# Substitutions in a nanobody against a Pleosporales SAM domain-containing protein

The starting design is a nanobody (VHH) modelled against helices and adjoining loops of a SAM domain-containing protein from Pleosporales. All structures and binding outcomes here are computer predictions, scored from a modelled interface rather than measured.

Target, possibly one domain of the protein: MSFRALPQSADRKTLFAKLGLNDQVHRLMLEEAARSRDRLSIDPQNLTPHAKSNARVAQPYKWDQLSEMAKYSAQKDLAKYASEYTKPYYEQGWWTNGDNEENWVARWYLWHSFRYRDNRDNRGQVCE

Starting binder: EVQLVESGGGLVQAGGSLRLSCVASGIIISGVLMAWYRQPPGNERDWVATIQGGRTRYADSVKGRFTVSRDNAKNTLYLQMNSLEPEDTATYYCWDPNNMIWGQGTLVTVSS

Predicted structure:
């Protein structure tokens, strides 16, 4: 089986199979990503130029309002500062995209953390 | 029950080599994610290396000097440590992230 980065939209079953996750580690990774999401979504410097010029944009910022540079930096920090329980899983996520090393595991958890916050419990509990 | 037992630590001079072993029981480690960590005296545990299948990853501080491998027939994880430096002095732990099980650790002391 060849290594491939999963897209952020990959479902939970595919993620678990590729990383060898269990529910306990998954929950820890979601908690870490939620803290990263909270930091990312309050700093106006993280906004795209379009979102900065829009007076209706308010905190907490949504995924589509944030620049790819900010998302990339947040992914690196999430993997770099991961706890001892989650670090080995994040370390599987490094890959080269053009001239940059990116972390698809960190991106998956970060994006799903935004989805969970923005969709609220009324529509379900589990990120896809 | 799942148990991980490290061995192979000891006192070694700078520039020397050691091979650590981690014997697993209660699980089959072939193909699964396993890791090595180390805890220098008075410091927190630091990630050293990860192996899953044939893919290995290393902390920058040990890359090129340390090699993680496994022997599926012996259900044993290895850490080959070459060109050891005094800052490699630590208790080394085998880690099974899926079961959240640490080994007991094996002490490596590198003297100058």
């Amino acid at each position: 089986m060849s290594f491939r980065a999963l897209p952020q939209s990959a479902d939970r079953k595919t993620l678990f199979a590729k990383l060898g996750l269990n529910d306990q580690v998954h929950r820890l990774m979601l908690e870490e990503a939620a803290r990263s999401r909270d930091r990312l979504s309050i700093d106006p410097q993280n906004l795209t130029p379009h979102a900065k010029s829009n007076a209706r944009v308010a905190q907490p910022y949504k995924w589509d309002q944030l620049s790819e540079m900010a998302k990339y930096s947040a992914q690196k920090d999430l993997a770099k500062y991961a706890s001892e329980y989650t670090k080995p899983y994040y370390e599987q996520g490094w890959w080269t995209n053009g001239d940059n090393e990116e972390n698809w595991v960190a991106r998956w958890y970060l994006w799903h953390s935004f989805r969970y916050r923005d969709n609220r419990d009324n529509r379900g509990q589990v990120c896809e | 029950e799942v148990q991980l037992v490290e061995s192979g630590g000891g006192l070694v001079q700078a520039g020397g080599s050691l091979r650590l072993s981690c014997v697993a029981s209660g699980i089959i480690i072939s193909g699964v994610l396993m890791a090595w960590y180390r805890q220098p005296p008075g410091n927190e545990r630091d990630w050293v290396a990860t192996i899953q299948g044939g893919r290995t990853r290393y902390a920058d501080s040990v890359k090129g000097r340390f090699t993680v491998s496994r022997d599926n027939a012996k259900n044993t994880l290895y850490l080959q440590m070459n060109s050891l430096e005094p800052e490699d002095t630590a208790t080394y732990y085998c880690w099974d992230p899926n079961n959240m099980i640490w080994g007991q650790g094996t002490l490596v002391t590198v003297s100058s």

Numbering runs sequentially along each chain, without an antibody scheme, and residues belong to the binder unless marked as the target's.

Framework residues Y37, R45 and W102 surround target E84, while W47 lies against target K87 and E91. In CDR1, L33 and A35 cover target P88. In CDR2, Q52, R55 and R57 meet the region around target E91 and Q92. CDR3 reaches from target N22 and Q24 to target Y85 and Y89.

## Q52N

Q: What does Q52N, a shorter amide in CDR2, do?

A: Q52N comes out behind the starting design in the prediction. Q52 rests against target Q92, and N52 keeps that contact while adding a hydrogen bond. Elsewhere, R55 loses its hydrogen bond to the target W94 backbone, R57 its salt bridge with target E101, and P97 its contact with target P88. These losses may outweigh the gain. The starting design remains the current lead.

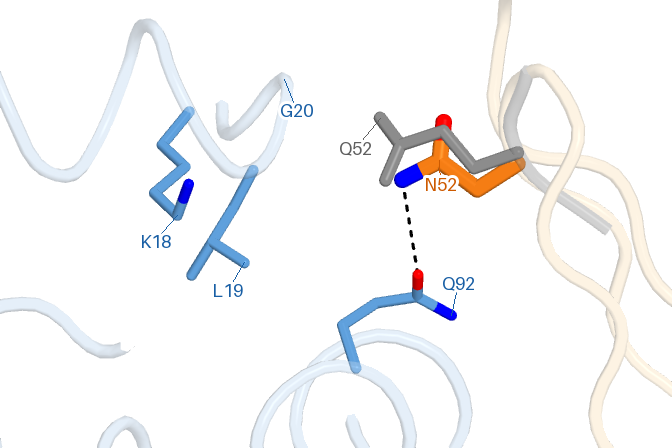
Q52N is shown with the old side chain in gray, the new one in orange, and target K18, L19, G20 and Q92 in blue. Dashes in these pictures mark polar contacts in a single prediction; the description keeps to bonds found in a majority of the models.

## R57F

Q: How does R57F, exchanging a CDR2 charge for an aromatic ring, fare?

A: Predicted affinity increases greatly, and R57F becomes the current lead. R57 forms salt bridges with target E91 and E101 and touches target W94, whereas F57 simply lies against target Q92. Q52 also gains contact with target L19, and the P97 backbone bonds to target N22, although L33 loses some packing. Exposed salt bridges compete with water, so a ring covering the surface may be worth more here.

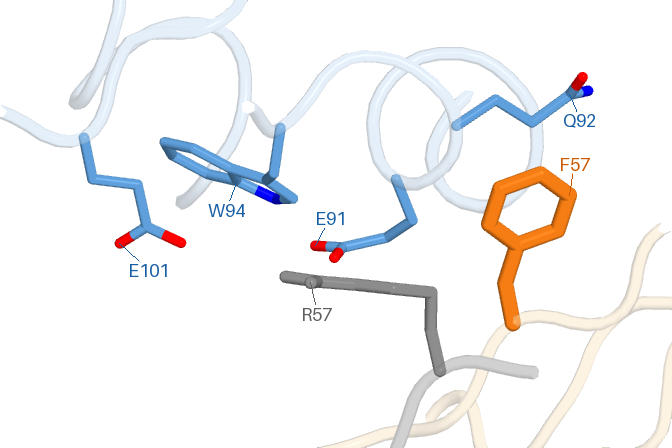
R57F is shown with target E91, Q92, W94 and E101.

## G54D+F57R+M100K

Q: What follows from adding charges to CDR2 and CDR3 with G54D+F57R+M100K?

A: This variant is far inferior to the current lead by the score. D54, like the glycine, has no stable target contact, and K100 touches target Q24 and Y85 as methionine does. R57 regains its salt bridges in place of the ring's contact with target Q92. Reversing R57F is a likely cause, though the other substitutions may contribute.

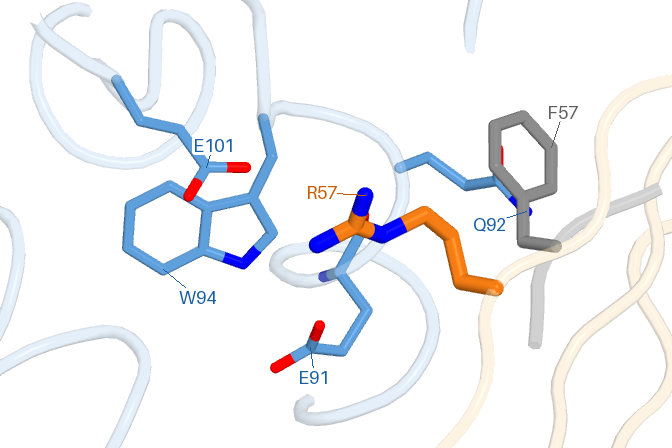
F57R is shown with target E91, Q92, W94 and E101.

## Q52N alongside F57

Q: What does Q52N do with F57 present?

A: The prediction is essentially unchanged, so the current lead keeps Q52. Glutamine's packing against target L19 and G20 gives way to hydrogen bonds with target Q92 and the backbone of target K18 and L19. The exchange appears even. Compared with the first variant, it shows that a substitution's effect can depend on its neighbours.

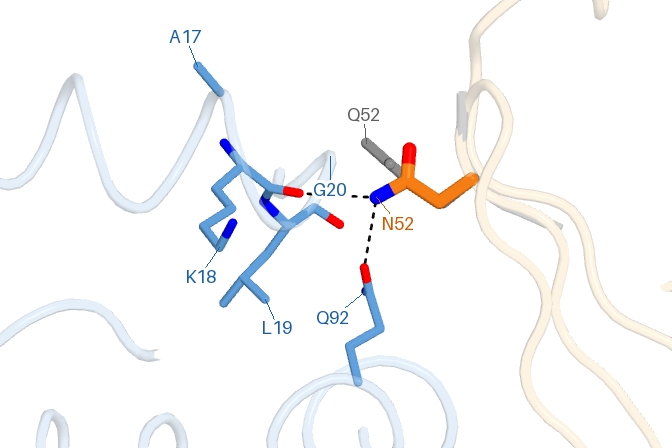
Q52N is shown with target A17, K18, L19, G20 and Q92.

## L33A+R55G

Q: What happens when L33A+R55G trims side chains in CDR1 and CDR2?

A: Predicted affinity decreases sharply. In the current lead, L33 touches target Y89, and R55 hydrogen-bonds to target Q92 and the target K18 backbone. The variant cannot be placed reliably, so its contacts are unknown. Alanine and glycine plausibly lack the reach to replace those interactions, but their effects cannot be separated.

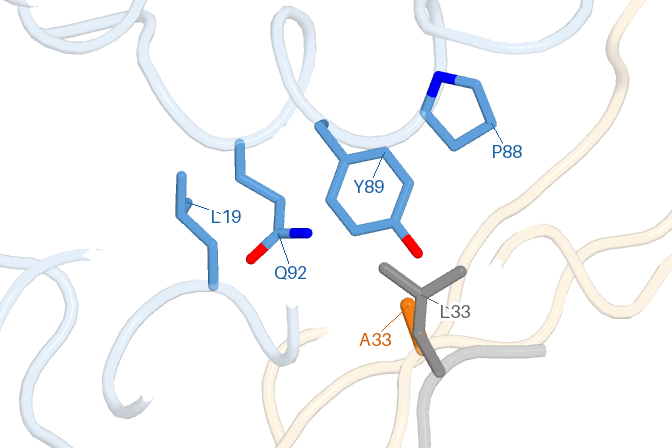
L33A is shown with target L19, P88, Y89 and Q92.

## Q52R+R55S+F57R

Q: How does rearranging the CDR2 arginines with Q52R+R55S+F57R compare?

A: By the score, it is inferior to the current lead. R52 keeps glutamine's contact with target L19 and bonds to the backbone of target A17 and K18. S55 loses arginine's hydrogen bonds, while R57 trades packing on target Q92 for a salt bridge with target E91. The new bonds apparently fail to repay what is given up.

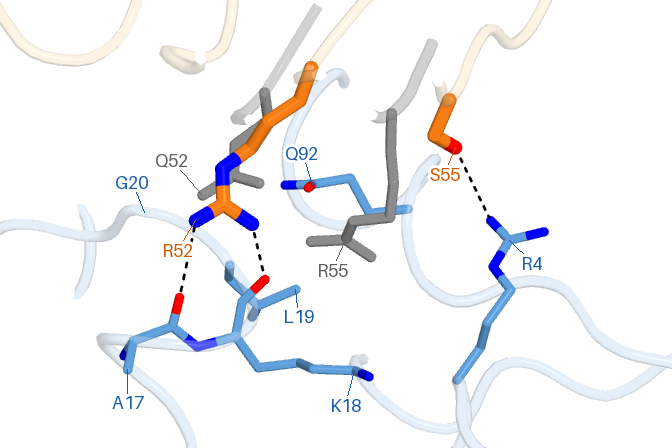
Q52R and R55S are shown with target R4, A17, K18, L19, G20 and Q92.

## L33V+P97G

Q: What happens when L33V+P97G places smaller residues in CDR1 and CDR3?

A: The pair comes out ahead in the prediction and joins F57 in the current lead. V33 retains leucine's contact with target Y89 and adds target G20. G97 keeps the backbone hydrogen bond to target N22 but gives up proline's packing on target Y89. W95 now settles against target P88 and Y89, while N98 loses its bond to target N22. Smaller residues may let the tryptophan sit closer, though neither substitution can be credited alone.

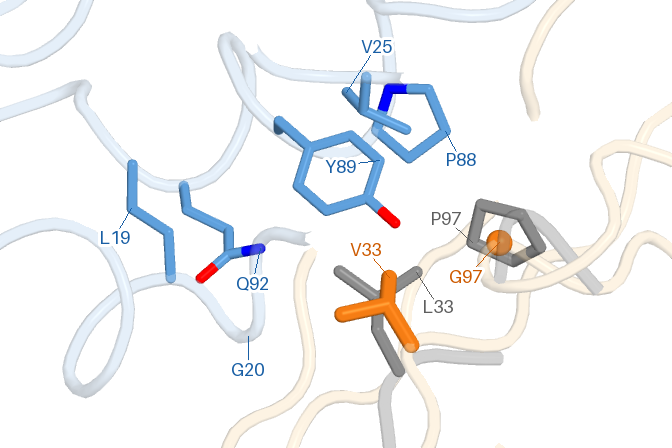
L33V and P97G are shown with target L19, G20, V25, P88, Y89 and Q92.

## R55K+N98F

Q: What is the effect of R55K+N98F, with lysine in CDR2 and a ring in CDR3?

A: The variant falls far behind in the prediction. K55 remains near the like charge of target K18 but lacks arginine's hydrogen bonds and its contact with target F3. N98 only grazes target N22; F98 bonds to it through the backbone, while G97 stops doing so. Positive charge alone may be a poor substitute for arginine's broad hydrogen-bonding group, although F98 could share the blame.

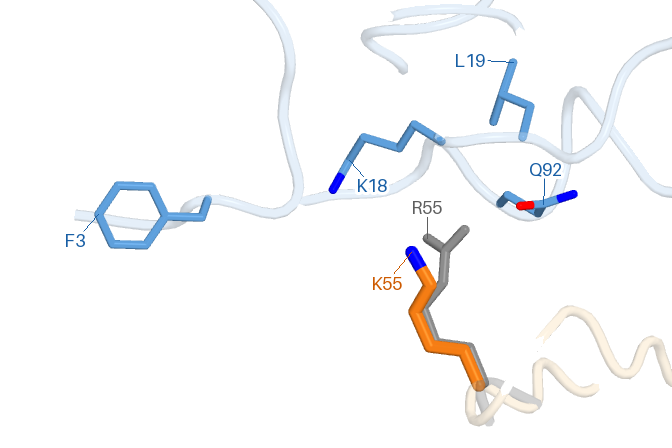
R55K is shown with target F3, K18, L19 and Q92.

## R55V+F57P+N98D

Q: Where does R55V+F57P+N98D, spanning CDR2 and CDR3, stand?

A: It is far inferior by the score. The binder shifts position: V55 and P57 both touch target P88, replacing residues that engage target Q92. D98 leaves the edge of target N22 for a salt bridge with target K87. Losing the CDR2 contacts, constraining the backbone with proline and adding a charge could each encourage the shift.

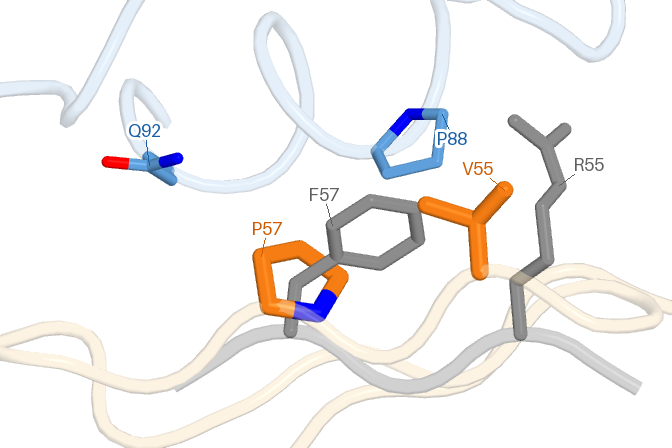
R55V and F57P are shown with target P88 and Q92, with the old binder laid onto the new pose.

## Q52K

Q: How does a positive charge in CDR2, from Q52K alone, fare?

A: Predicted affinity decreases with Q52K. Lysine keeps the contact with target L19 and bonds to the target A17 backbone, but no longer touches target Q92. A35 also loses target P88. The longer, charged side chain seems to suit this spot less well than a neutral amide.

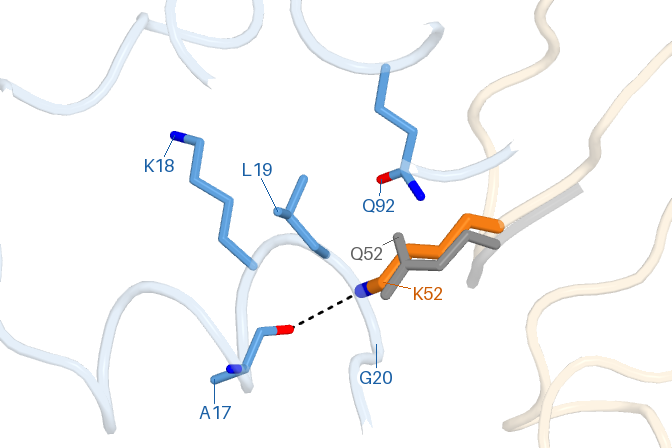
Q52K is shown with target A17, K18, L19, G20 and Q92.

## G97F

Q: What does an aromatic side chain in CDR3, G97F, do?

A: G97F comes out far behind in the prediction. The G97 backbone bonds to target N22 in the current lead, but the variant has no dependable binding position. Since both proline and glycine are accommodated here, the likely difficulty is the ring's bulk.

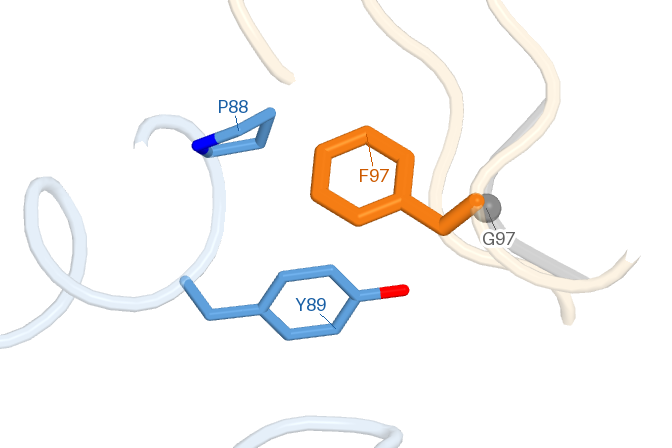
G97F is shown with target P88 and Y89, with the variant laid onto the earlier design's pose.

## A35L+F57Q+N98H

Q: What results when A35L+F57Q+N98H alters every CDR?

A: There is a large decrease in predicted affinity. In the current lead, A35 sits against target P88, F57 covers target Q92, and N98 brushes target N22. The variant's placement is too uncertain to supply new contacts. Crowding by leucine and loss of the phenyl ring are both possible explanations.

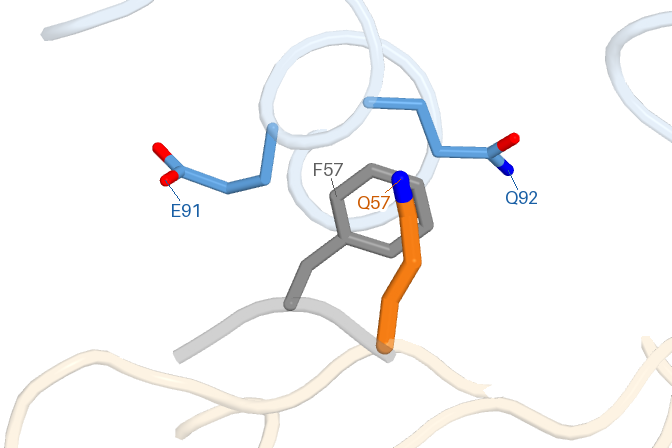
F57Q is shown with target E91 and Q92.

## V32H+Q52N+M100L

Q: How does V32H+Q52N+M100L, also spread across the CDRs, compare?

A: This variant is superior by the score and becomes the current lead. Neither V32 nor H32 contacts the target consistently. Where Q52 rests on target L19 and Q92, N52 hydrogen-bonds to target Q92 and the backbone of target K18 and L19. L100 keeps target Q24 but drops methionine's contacts with target V25, L28 and Y85. The asparagine's bonds may help, yet Q52N alone has given no gain in earlier backgrounds, so the contacts do not fully explain the result.

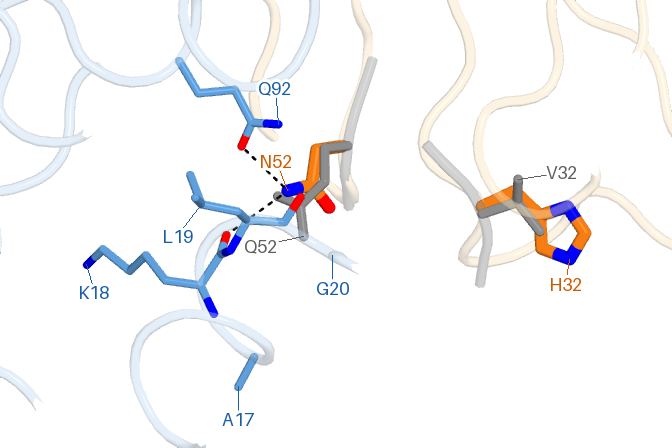
Q52N and V32H are shown with target A17, K18, L19, G20 and Q92.

## V33Y+R55Q

Q: What comes of V33Y+R55Q, a ring in CDR1 with a neutral amide in CDR2?

A: Predicted affinity decreases steeply. V33 fits against target G20 and Y89, and R55 links target F3, K18 and Q92. No trustworthy arrangement emerges for their replacements. Tyrosine may be too large for its site, and glutamine too short to span arginine's partners.

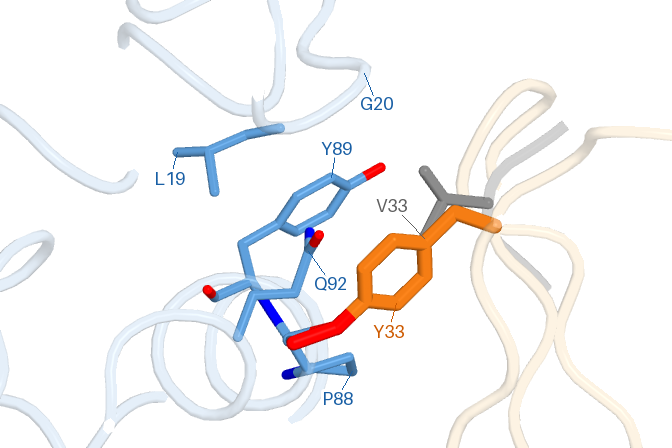
V33Y is shown with target L19, G20, P88, Y89 and Q92.

## V33Y+N52G+L100I

Q: How does V33Y+N52G+L100I, which retains R55, perform?

A: It too lands far behind the current lead in the prediction, with no reliable placement. Glycine removes the amide that bonds to target K18, L19 and Q92, and isoleucine replaces the leucine beside target Q24. Tyrosine at position 33 is again suspect, though it is never tested alone.

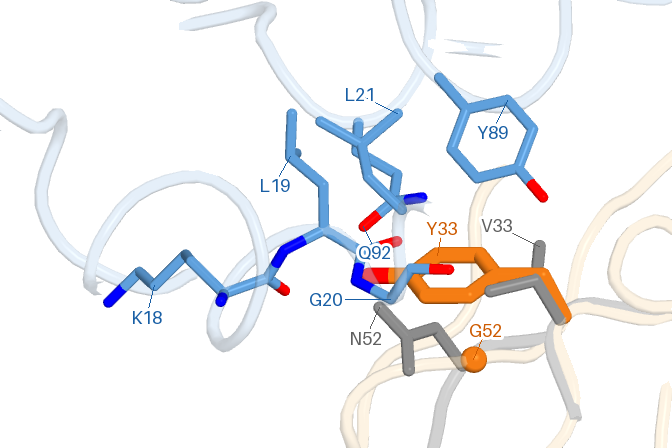
V33Y and N52G are shown with target K18, L19, G20, L21, Y89 and Q92, with the variant laid onto the earlier design's pose.

## L100I

Q: What does L100I in CDR3 do by itself?

A: L100I is about level by the score, and the current lead keeps leucine. Isoleucine preserves the contact with target Q24 and adds target Y85 without evident benefit. This suggests that the previous variant's decline stems mainly from V33Y, N52G or both.

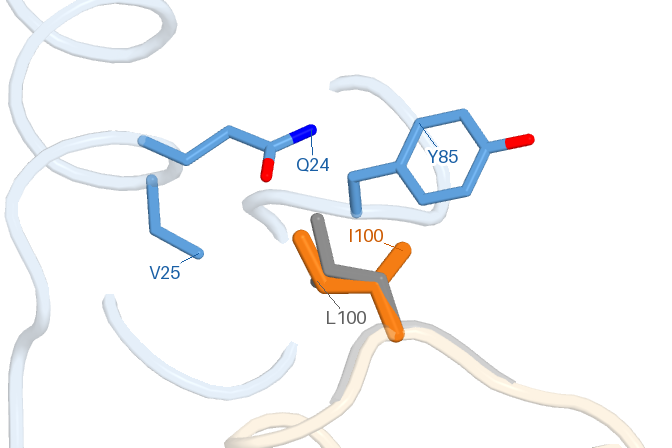
L100I is shown with target Q24, V25 and Y85.

## T50Q+F57Q+G97Y

Q: What follows from T50Q+F57Q+G97Y, with amides in CDR2 and a ring in CDR3?

A: The prediction puts it far behind the current lead. T50 touches target P88, F57 lies on target Q92, and G97 bonds to target N22, but the variant cannot be positioned with confidence. The result echoes G97F, making bulk at position 97 a plausible cause, though either glutamine may add to it.

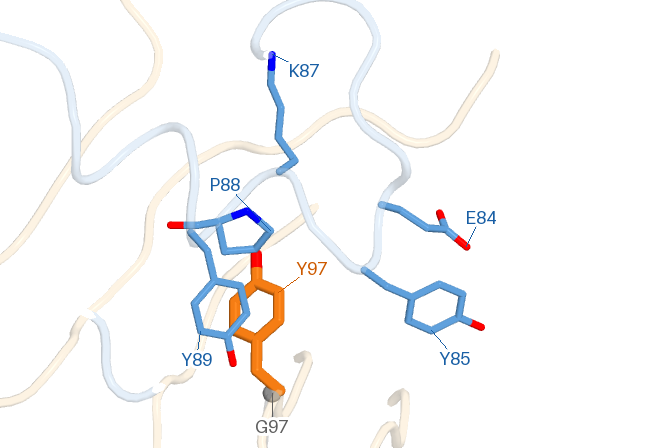
G97Y is shown with target E84, Y85, K87, P88 and Y89, with the variant laid onto the earlier design's pose.

## V32H+L33V+Q52N+R57F+P97G+M100L

The best design overall carries these substitutions and comes out far ahead of the start in the prediction, with a confidently modelled interface.

Final binder: EVQLVESGGGLVQAGGSLRLSCVASGIIISGHVMAWYRQPPGNERDWVATINGGRTFYADSVKGRFTVSRDNAKNTLYLQMNSLEPEDTATYYCWDGNNLIWGQGTLVTVSS

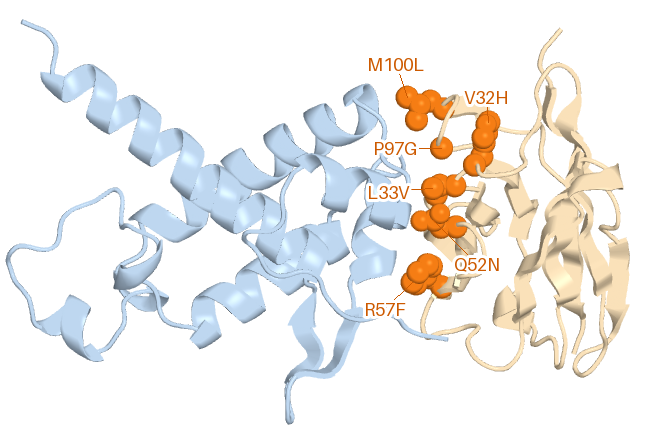
The whole final complex is shown with the target in pale blue, the binder in pale orange, and side chains that differ from the start as orange spheres.

## What this target wants from a binder

The predictions favor close packing around target P88 and Y89, supplied by compact V33, A35 and T50 and aromatic Y37, W47 and W95. Framework residues Y37, R45 and W102 hold target E84, although no variant tests them.

In CDR2, the clearest preference is for phenylalanine over arginine at position 57, against target Q92. The predictions also favor keeping arginine at 55 and a neutral amide at 52; in the final design, both connect target Q92 to the backbone around target K18.

In CDR3, they favor a small residue at 97, whose backbone bonds to target N22, with glycine doing best when paired with V33. Position 100, beside target Q24, accepts leucine or isoleucine.

They argue against an aromatic ring at 97 and lysine at 52. On the less direct evidence of combined substitutions, they also disfavor tyrosine at 33 and replacing R55.